Engineer: Which surface of the target does the binder cover?

Analyst: The target is the peptide methionine sulfoxide reductase MsrA. The binder, a nanobody, covers a patch of helices and neighbouring loops where charged side chains mix with nonpolar ones. Every structure and binding change here is computed, and none is confirmed by measurement.

Engineer: The target sequence is MKRIILLILSMMFSFSGFAKPSAKKGGPVSTEVSYLAGGCFWGMEDLIRKLPGIIDVKVGYMGGNVNNATYNIVKTGTSGHAETVKVTFDPSKLKYEDLLLFFFKVHDPTTENRQGNDIGTQYRSEIFYTSEEQKETAERVKARVDKSGAWGKPAVTKIEKAGQFWTAEEYHQDYLVKNPGGYTCHFIRPMTF

The starting binder is QVQLQESGGGLVQAGGSLRLSCAASGRTSSIYAMAWFRQTPGKEREFVAAIRWVGGRTLYADSVKGRLTISRGNAKNTVSLQMNVLKPDDTAVYYCAAEVIETGSNGPYWGQGTQVTVSS

A model of the two together, with the target as the first chain:
Amino acid sequence: MKRIILLILSMMFSFSGFAKPSAKKGGPVSTEVSYLAGGCFWGMEDLIRKLPGIIDVKVGYMGGNVNNATYNIVKTGTSGHAETVKVTFDPSKLKYEDLLLFFFKVHDPTTENRQGNDIGTQYRSEIFYTSEEQKETAERVKARVDKSGAWGKPAVTKIEKAGQFWTAEEYHQDYLVKNPGGYTCHFIRPMTF
Amino acid sequence: QVQLQESGGGLVQAGGSLRLSCAASGRTSSIYAMAWFRQTPGKEREFVAAIRWVGGRTLYADSVKGRLTISRGNAKNTVSLQMNVLKPDDTAVYYCAAEVIETGSNGPYWGQGTQVTVSS
């Protein structure tokens, strides 16, 4: 009999715990996560973190079957992982669709398993979706980019379900903030899709 | 174009405090972050601290954590670097940088620098 009362109280607390405040000014923002691969994650991080509505960007590895991925393993090109940015953003300030349109402006999506002079499967163009809504949006944006003709060739960007994200070593985080003028092959192109 | 003007540098005794300021002018609406770097003769510029405009997220070099604090200034488009418990090793020219979103080039805009000298 006492255990039935505890179950009801647990449900009431769980309900209260899930109801994040939306009525207070300056309260917690909702967040959404996107995983994007567009070549060397130093350059991808540098440009994506600059968008209004971005809360955080982490660099890491995704898409392969090697667990506990490290830079030394991934740089061989044999792990199946892509260099990937984990983008945390406020969807009320930045739509996922607009994040993807920016993604297609900052890297060349038309080359298989390379980005500029960075050659290997770890430098591929790939969108890792976290929901059916993200998948549908990614497919629509990729088709829009192709229809625009802005790149002159179809995007080869893979669209796959997100798996485990392996956070890269601290040395790689915020690399171009710490080392301005460091290596990048990424820039914002004056494209319209 | 963004122009940056540092101020607040000078001579201070070890253990002392100093507050640097950087004011941005020109096309400031595209600024997304500001930062401090420092340089001693014969060495490359070293990252010190950065602050983002939106959300105010900060990043610090390990060598300055707990002693130096970056914050938004009172005036629009300014940042400050509060420097506490200064050491002779903190002697450097301190540069302000502004990062912007622009088509093409990725480089930040730089100030002219302000000298900080910490005497033992």

Numbering runs sequentially along each chain, with no antibody scheme. Each mutant is compared with the reference, the best design so far.

The binder's Y32, in CDR1, rests against the target's R49 and K50, while A50, in CDR2, grazes the target's V177. Would Y32H with A50V likely compromise the binder's hold?

Analyst: Yes, likely severely. No reliable pose emerges, so neither replacement can be singled out.

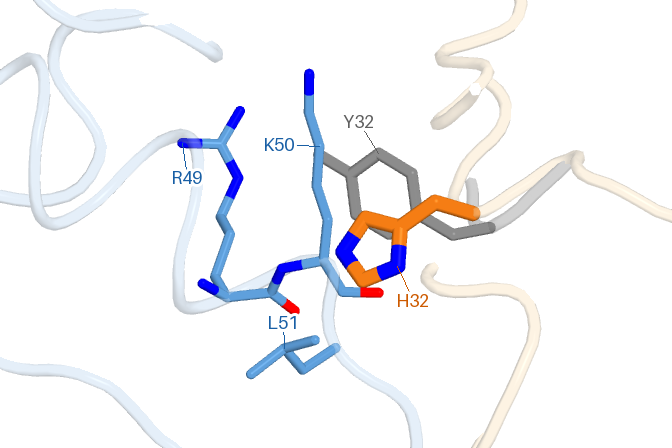
Y32H on the earlier pose near target R49, K50 and L51, with the old side chain gray, the new one orange and target residues blue. These views use one predicted model apiece and draw its polar contacts as dashes; only those that persist from model to model count as bonds in the text.

Engineer: In CDR3, I101 lies against the target's K50 and T103 against its P190. Is binding lower or higher after I101V with T103S?

Analyst: Much lower, by prediction, and the binder's placement becomes uncertain. Both side chains lose a carbon, so reduced packing may be responsible.

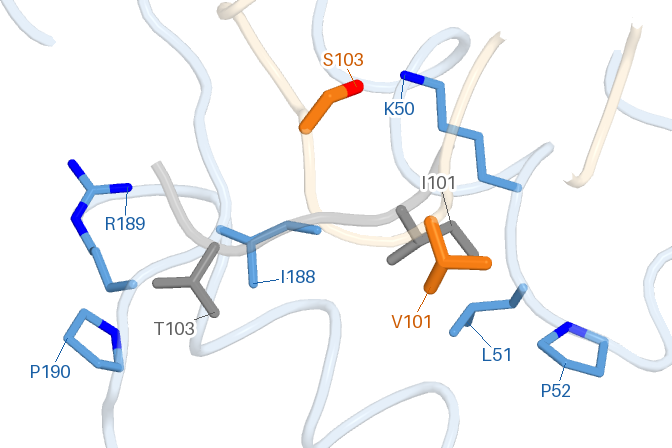
I101V and T103S on the earlier pose, near target K50, I188 and P190.

Engineer: R52, in CDR2, only brushes the target's R49, I54 and I55. Is R52F tolerated without loss of affinity?

Analyst: Yes, and predicted affinity even improves, so this becomes the reference. F52 packs against the target's R49 and V177. A neutral ring probably suits that spot better than one arginine beside another. The binder's Y32 gains a hydrogen bond to target D46, although its E99 loses a salt bridge to R49, F47 leaves V177 and T103 leaves P190.

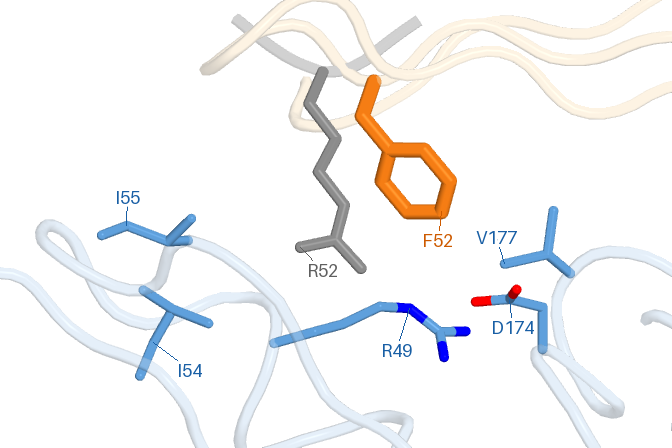
R52F with target R49, I54, I55 and V177.

Engineer: The binder's A50 still just reaches the target's V177. Say we engineer in A50W. Gain, loss, or no real change in binding?

Analyst: A large predicted loss, with no dependable pose. Tryptophan is probably too bulky here, which also fits the earlier mutant containing valine.

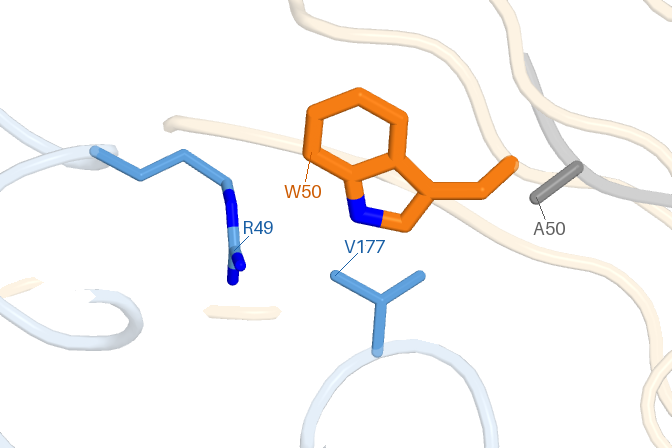
A50W with target R49 and V177.

Engineer: Neither S29 in CDR1 nor N106 in CDR3 touches the target consistently in the reference. Would S29D with N106R likely weaken the hold?

Analyst: Unlikely; it probably stays about the same, and the reference stands. The pose shifts, bringing the binder's R27 near the target's like-charged R3, but neither new side chain finds a lasting partner.

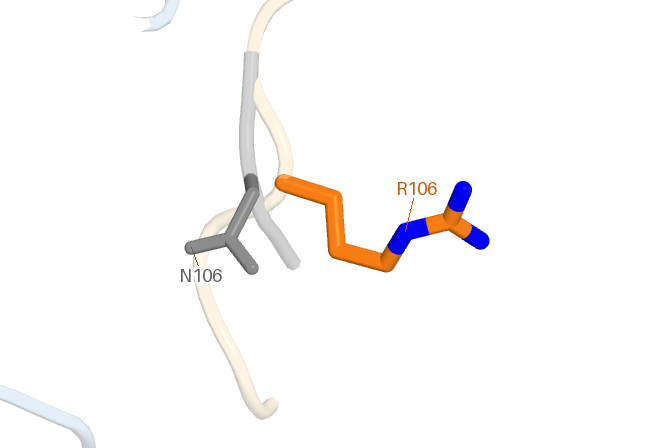
N106R, with the old binder laid onto the new pose and no target residue close enough to draw.

Engineer: L59, in CDR2, packs against the target's D174. Is binding lower or higher after L59K?

Analyst: Far lower in the prediction, without a trustworthy pose. Lysine might seem a match for aspartate, but the position may depend on leucine's shape and nonpolar surface.

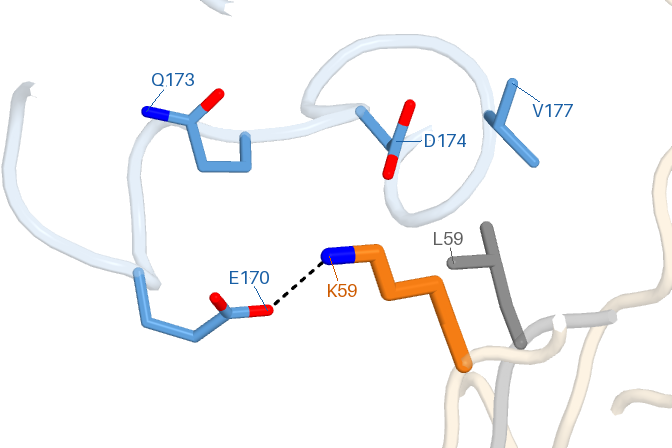
L59K with target E170, Q173, D174 and V177.

Engineer: A33, in CDR1, has no regular target contact, and G107, in CDR3, skims the target's G181. Is A33D with G107R tolerated?

Analyst: Yes, and computed affinity rises, so both carry forward. D33 forms a salt bridge with the target's R49, while R107 has no stable contact. The pose shifts: the binder's V54 packs on target K50, E99 pairs with that lysine, and Y32 loses its bond to D46. Charge pairing is a plausible reason, though neither replacement is tested alone.

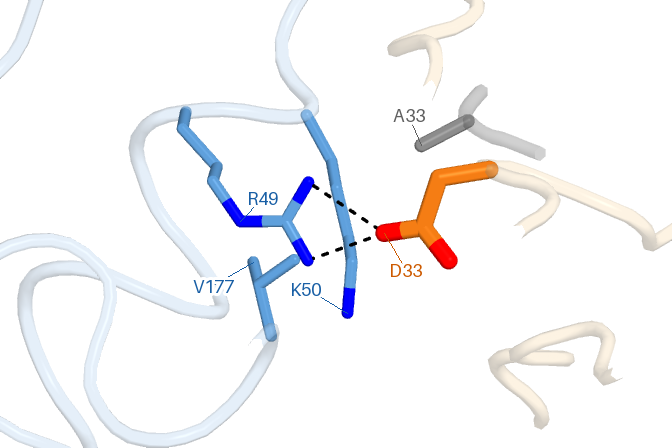
A33D with target R49, K50 and V177.

Engineer: E99, in CDR3, now forms salt bridges with the target's R49 and K50, but lies near its like-charged D46. Say we introduce E99Q. Gain, loss, or no real change?

Analyst: A predicted loss, so the reference is unchanged. Q99 hydrogen-bonds to the backbone of target L176, and the binder's V54 slips off K50. In this setting, the new bond apparently does not repay the lost salt bridges.

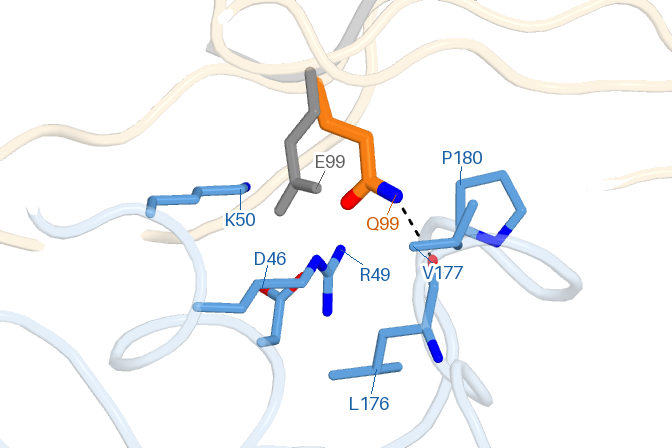
E99Q with target D46, R49, K50 and L176.

Engineer: The binder's F52 rests on the target's V177, and L59 on its D174. Would F52L with L59F likely compromise the hold?

Analyst: Yes, likely by a wide margin. The model cannot place the binder convincingly. Both residues remain hydrophobic, so shape presumably matters at one or both positions.

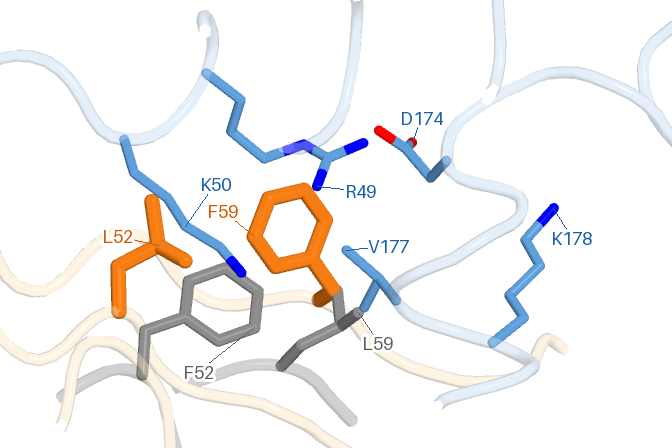
L59F and F52L with target R49, D174 and V177.

Engineer: The binder's E99 retains its salt bridges to target R49 and K50, and T103 again touches target P190. Is binding lower or higher after E99Q with T103G?

Analyst: Higher, as modelled, making this the reference. Q99 again bonds to the target's L176 backbone, G103 has no persistent contact, and D33 loses its salt bridge to R49. Since E99Q alone is unfavorable, T103G makes the difference, at least alongside Q99. The contacts do not explain why; glycine may let CDR3 settle differently.

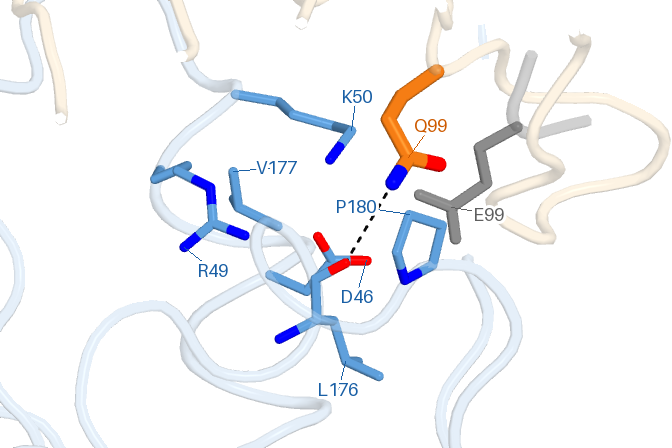
E99Q with target D46, R49, K50 and L176.

Engineer: The binder's F52 lies against the target's R49 and V177. Is F52W tolerated without loss of affinity?

Analyst: No, predicted affinity falls. W52 keeps those partners and the binder's P108 gains contact with target G181, but V54 leaves target K50 and L51. The larger ring may nudge CDR2 out of place.

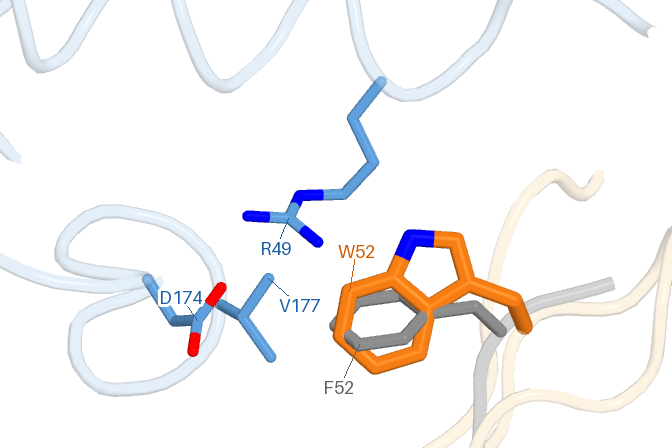
F52W with target R49, D174 and V177.

Engineer: In CDR3, S105 hardly reaches the target's F187, and P108 sits on its P180. Say we make S105G with P108I. Gain, loss, or no real change?

Analyst: A large computed loss. G105 and I108 keep the same partners, yet the binder's V54 loses target K50 and L51. Removing a proline and adding a glycine could leave the loop too loose.

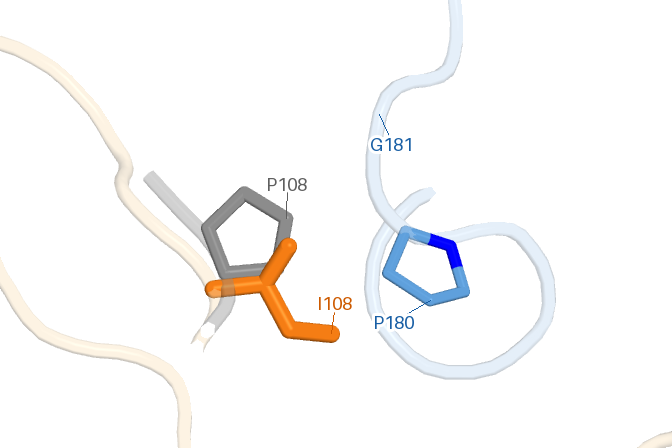
P108I with target P180 and G181.

Engineer: The binder's N106 now hydrogen-bonds to the target's D46, and F52 packs on its R49 and V177. Would F52G with N106F likely weaken the hold?

Analyst: Yes, likely a great deal. G52 makes no steady contact, and F106 trades the hydrogen bond for packing on target L47 and K50. The binder's L59 and P108 gain contacts, but V54 and I101 come off K50, and V54 off L51 too. Losing the ring, the bond or both could be responsible.

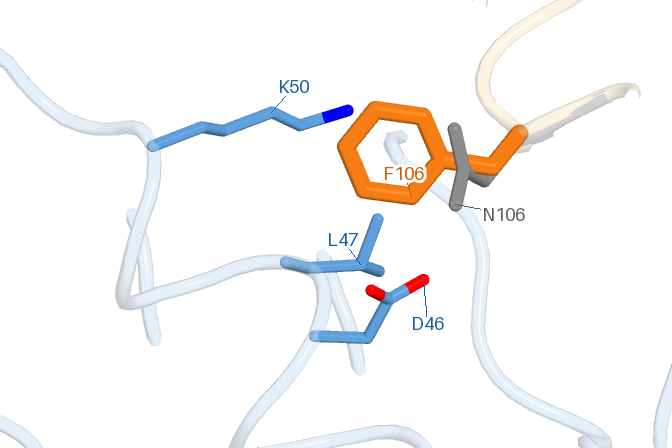
N106F with target D46, L47 and K50.

Engineer: The binder's D33 now only grazes the target's K50, and G103 has no firm contact. Is binding lower or higher after D33S with G103D?

Analyst: Predicted to be much lower. Neither new residue engages the target, and the pose moves. The binder's Y32 gains target R49 and L59 gains V177, but F52 leaves R49, and V54 leaves K50 and L51. The charge at 33 or the flexibility at 103 may matter more than their sparse contacts suggest.

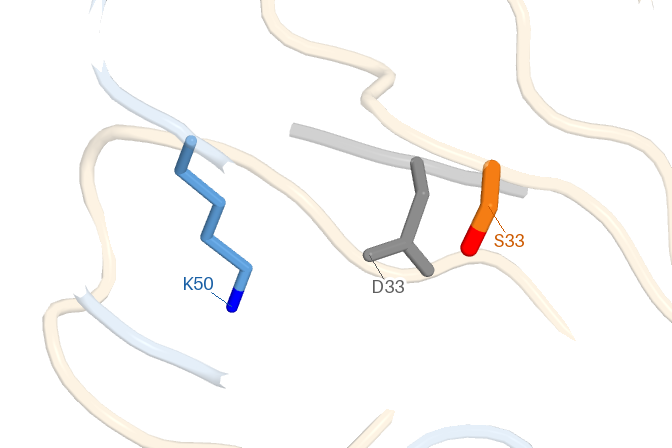
D33S with target K50.

Engineer: The binder's S105 remains just within reach of the target's F187. Is S105D tolerated?

Analyst: No, affinity is expected to drop. D105 still only brushes F187, and although the binder's P108 gains target G181, V54 loses K50. A carboxylate is probably a poor neighbour for that nonpolar ring.

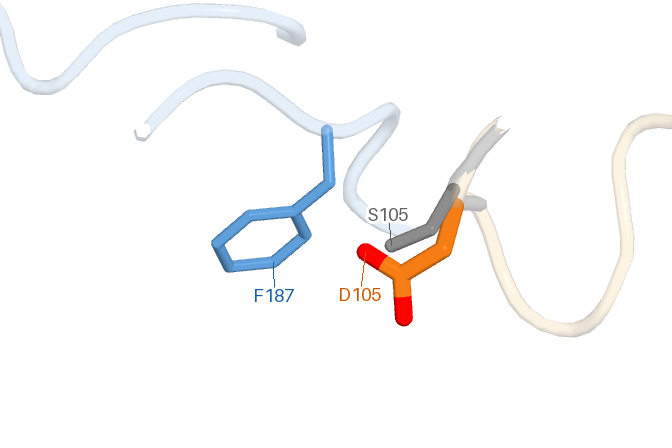
S105D with target F187.

Engineer: W53, in CDR2, has no consistent target contact, and S105 skims the target's F187. Say we engineer in W53K with S105I. Gain, loss, or no real change?

Analyst: A predicted gain, and both are kept. I105 packs against F187, while K53 stays without a partner. The binder's D33 forms salt bridges with target R49 and K50, though it also nears the like-charged D46. Nonpolar packing on F187 is a likely contributor, but the two replacements are not separated.

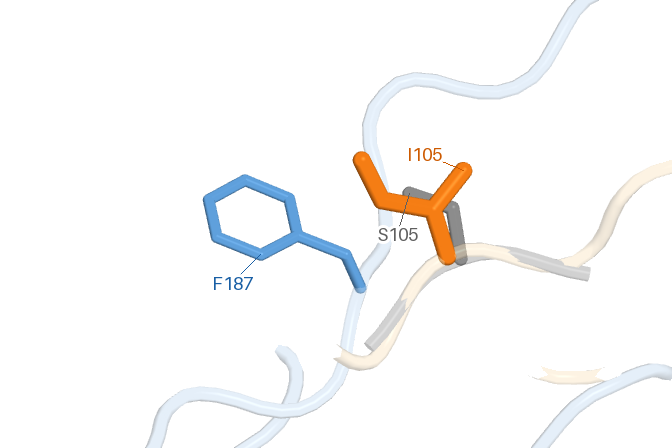
S105I with target F187.

Engineer: Which design comes out best overall?

Analyst: That last mutant, with much better predicted binding than the start and a confidently modelled interface. It carries A33D, R52F, W53K, E99Q, T103G, S105I and G107R.

Its sequence is QVQLQESGGGLVQAGGSLRLSCAASGRTSSIYDMAWFRQTPGKEREFVAAIFKVGGRTLYADSVKGRLTISRGNAKNTVSLQMNVLKPDDTAVYYCAAQVIEGGINRPYWGQGTQVTVSS

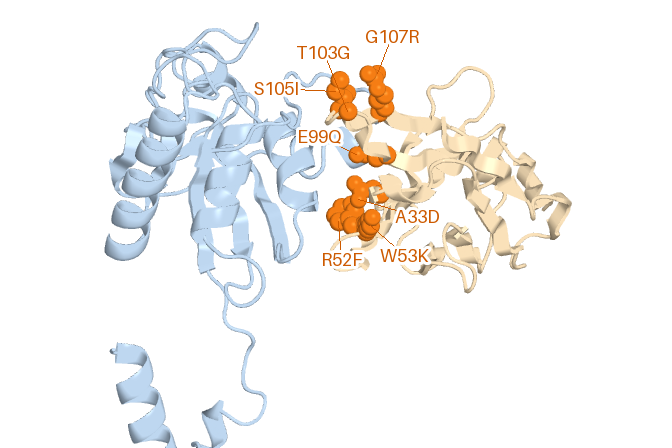
The whole final complex, target pale blue and binder pale orange, with side chains that differ from the start as orange spheres.

Engineer: What does this target want from a binder?

Analyst: The predictions favor an acidic residue at binder position 33 facing the target's R49 and K50, with Y32, V54 and I101 packed around K50. They favor phenylalanine at 52 against R49 and V177, leucine at 59 against D174 and K178, and R57 paired with D174.

In CDR3, they favor Q99 together with G103, the glutamine bonding to target K50 and the L176 backbone. The best design also has a nonpolar residue at 105 on F187, N106 bonded to D46, and a backbone hydrogen bond from G104 to I188. The binder's P108 and framework residues F37, F47 and W110 cover the target's stretch from K178 to G181.

They disfavor tryptophan at binder positions 50 and 52, lysine at 59, aspartate at 105, and E99Q on its own. Losing V54's contact with the target's K50 repeatedly accompanies weaker predicted binding, so that packing looks worth preserving.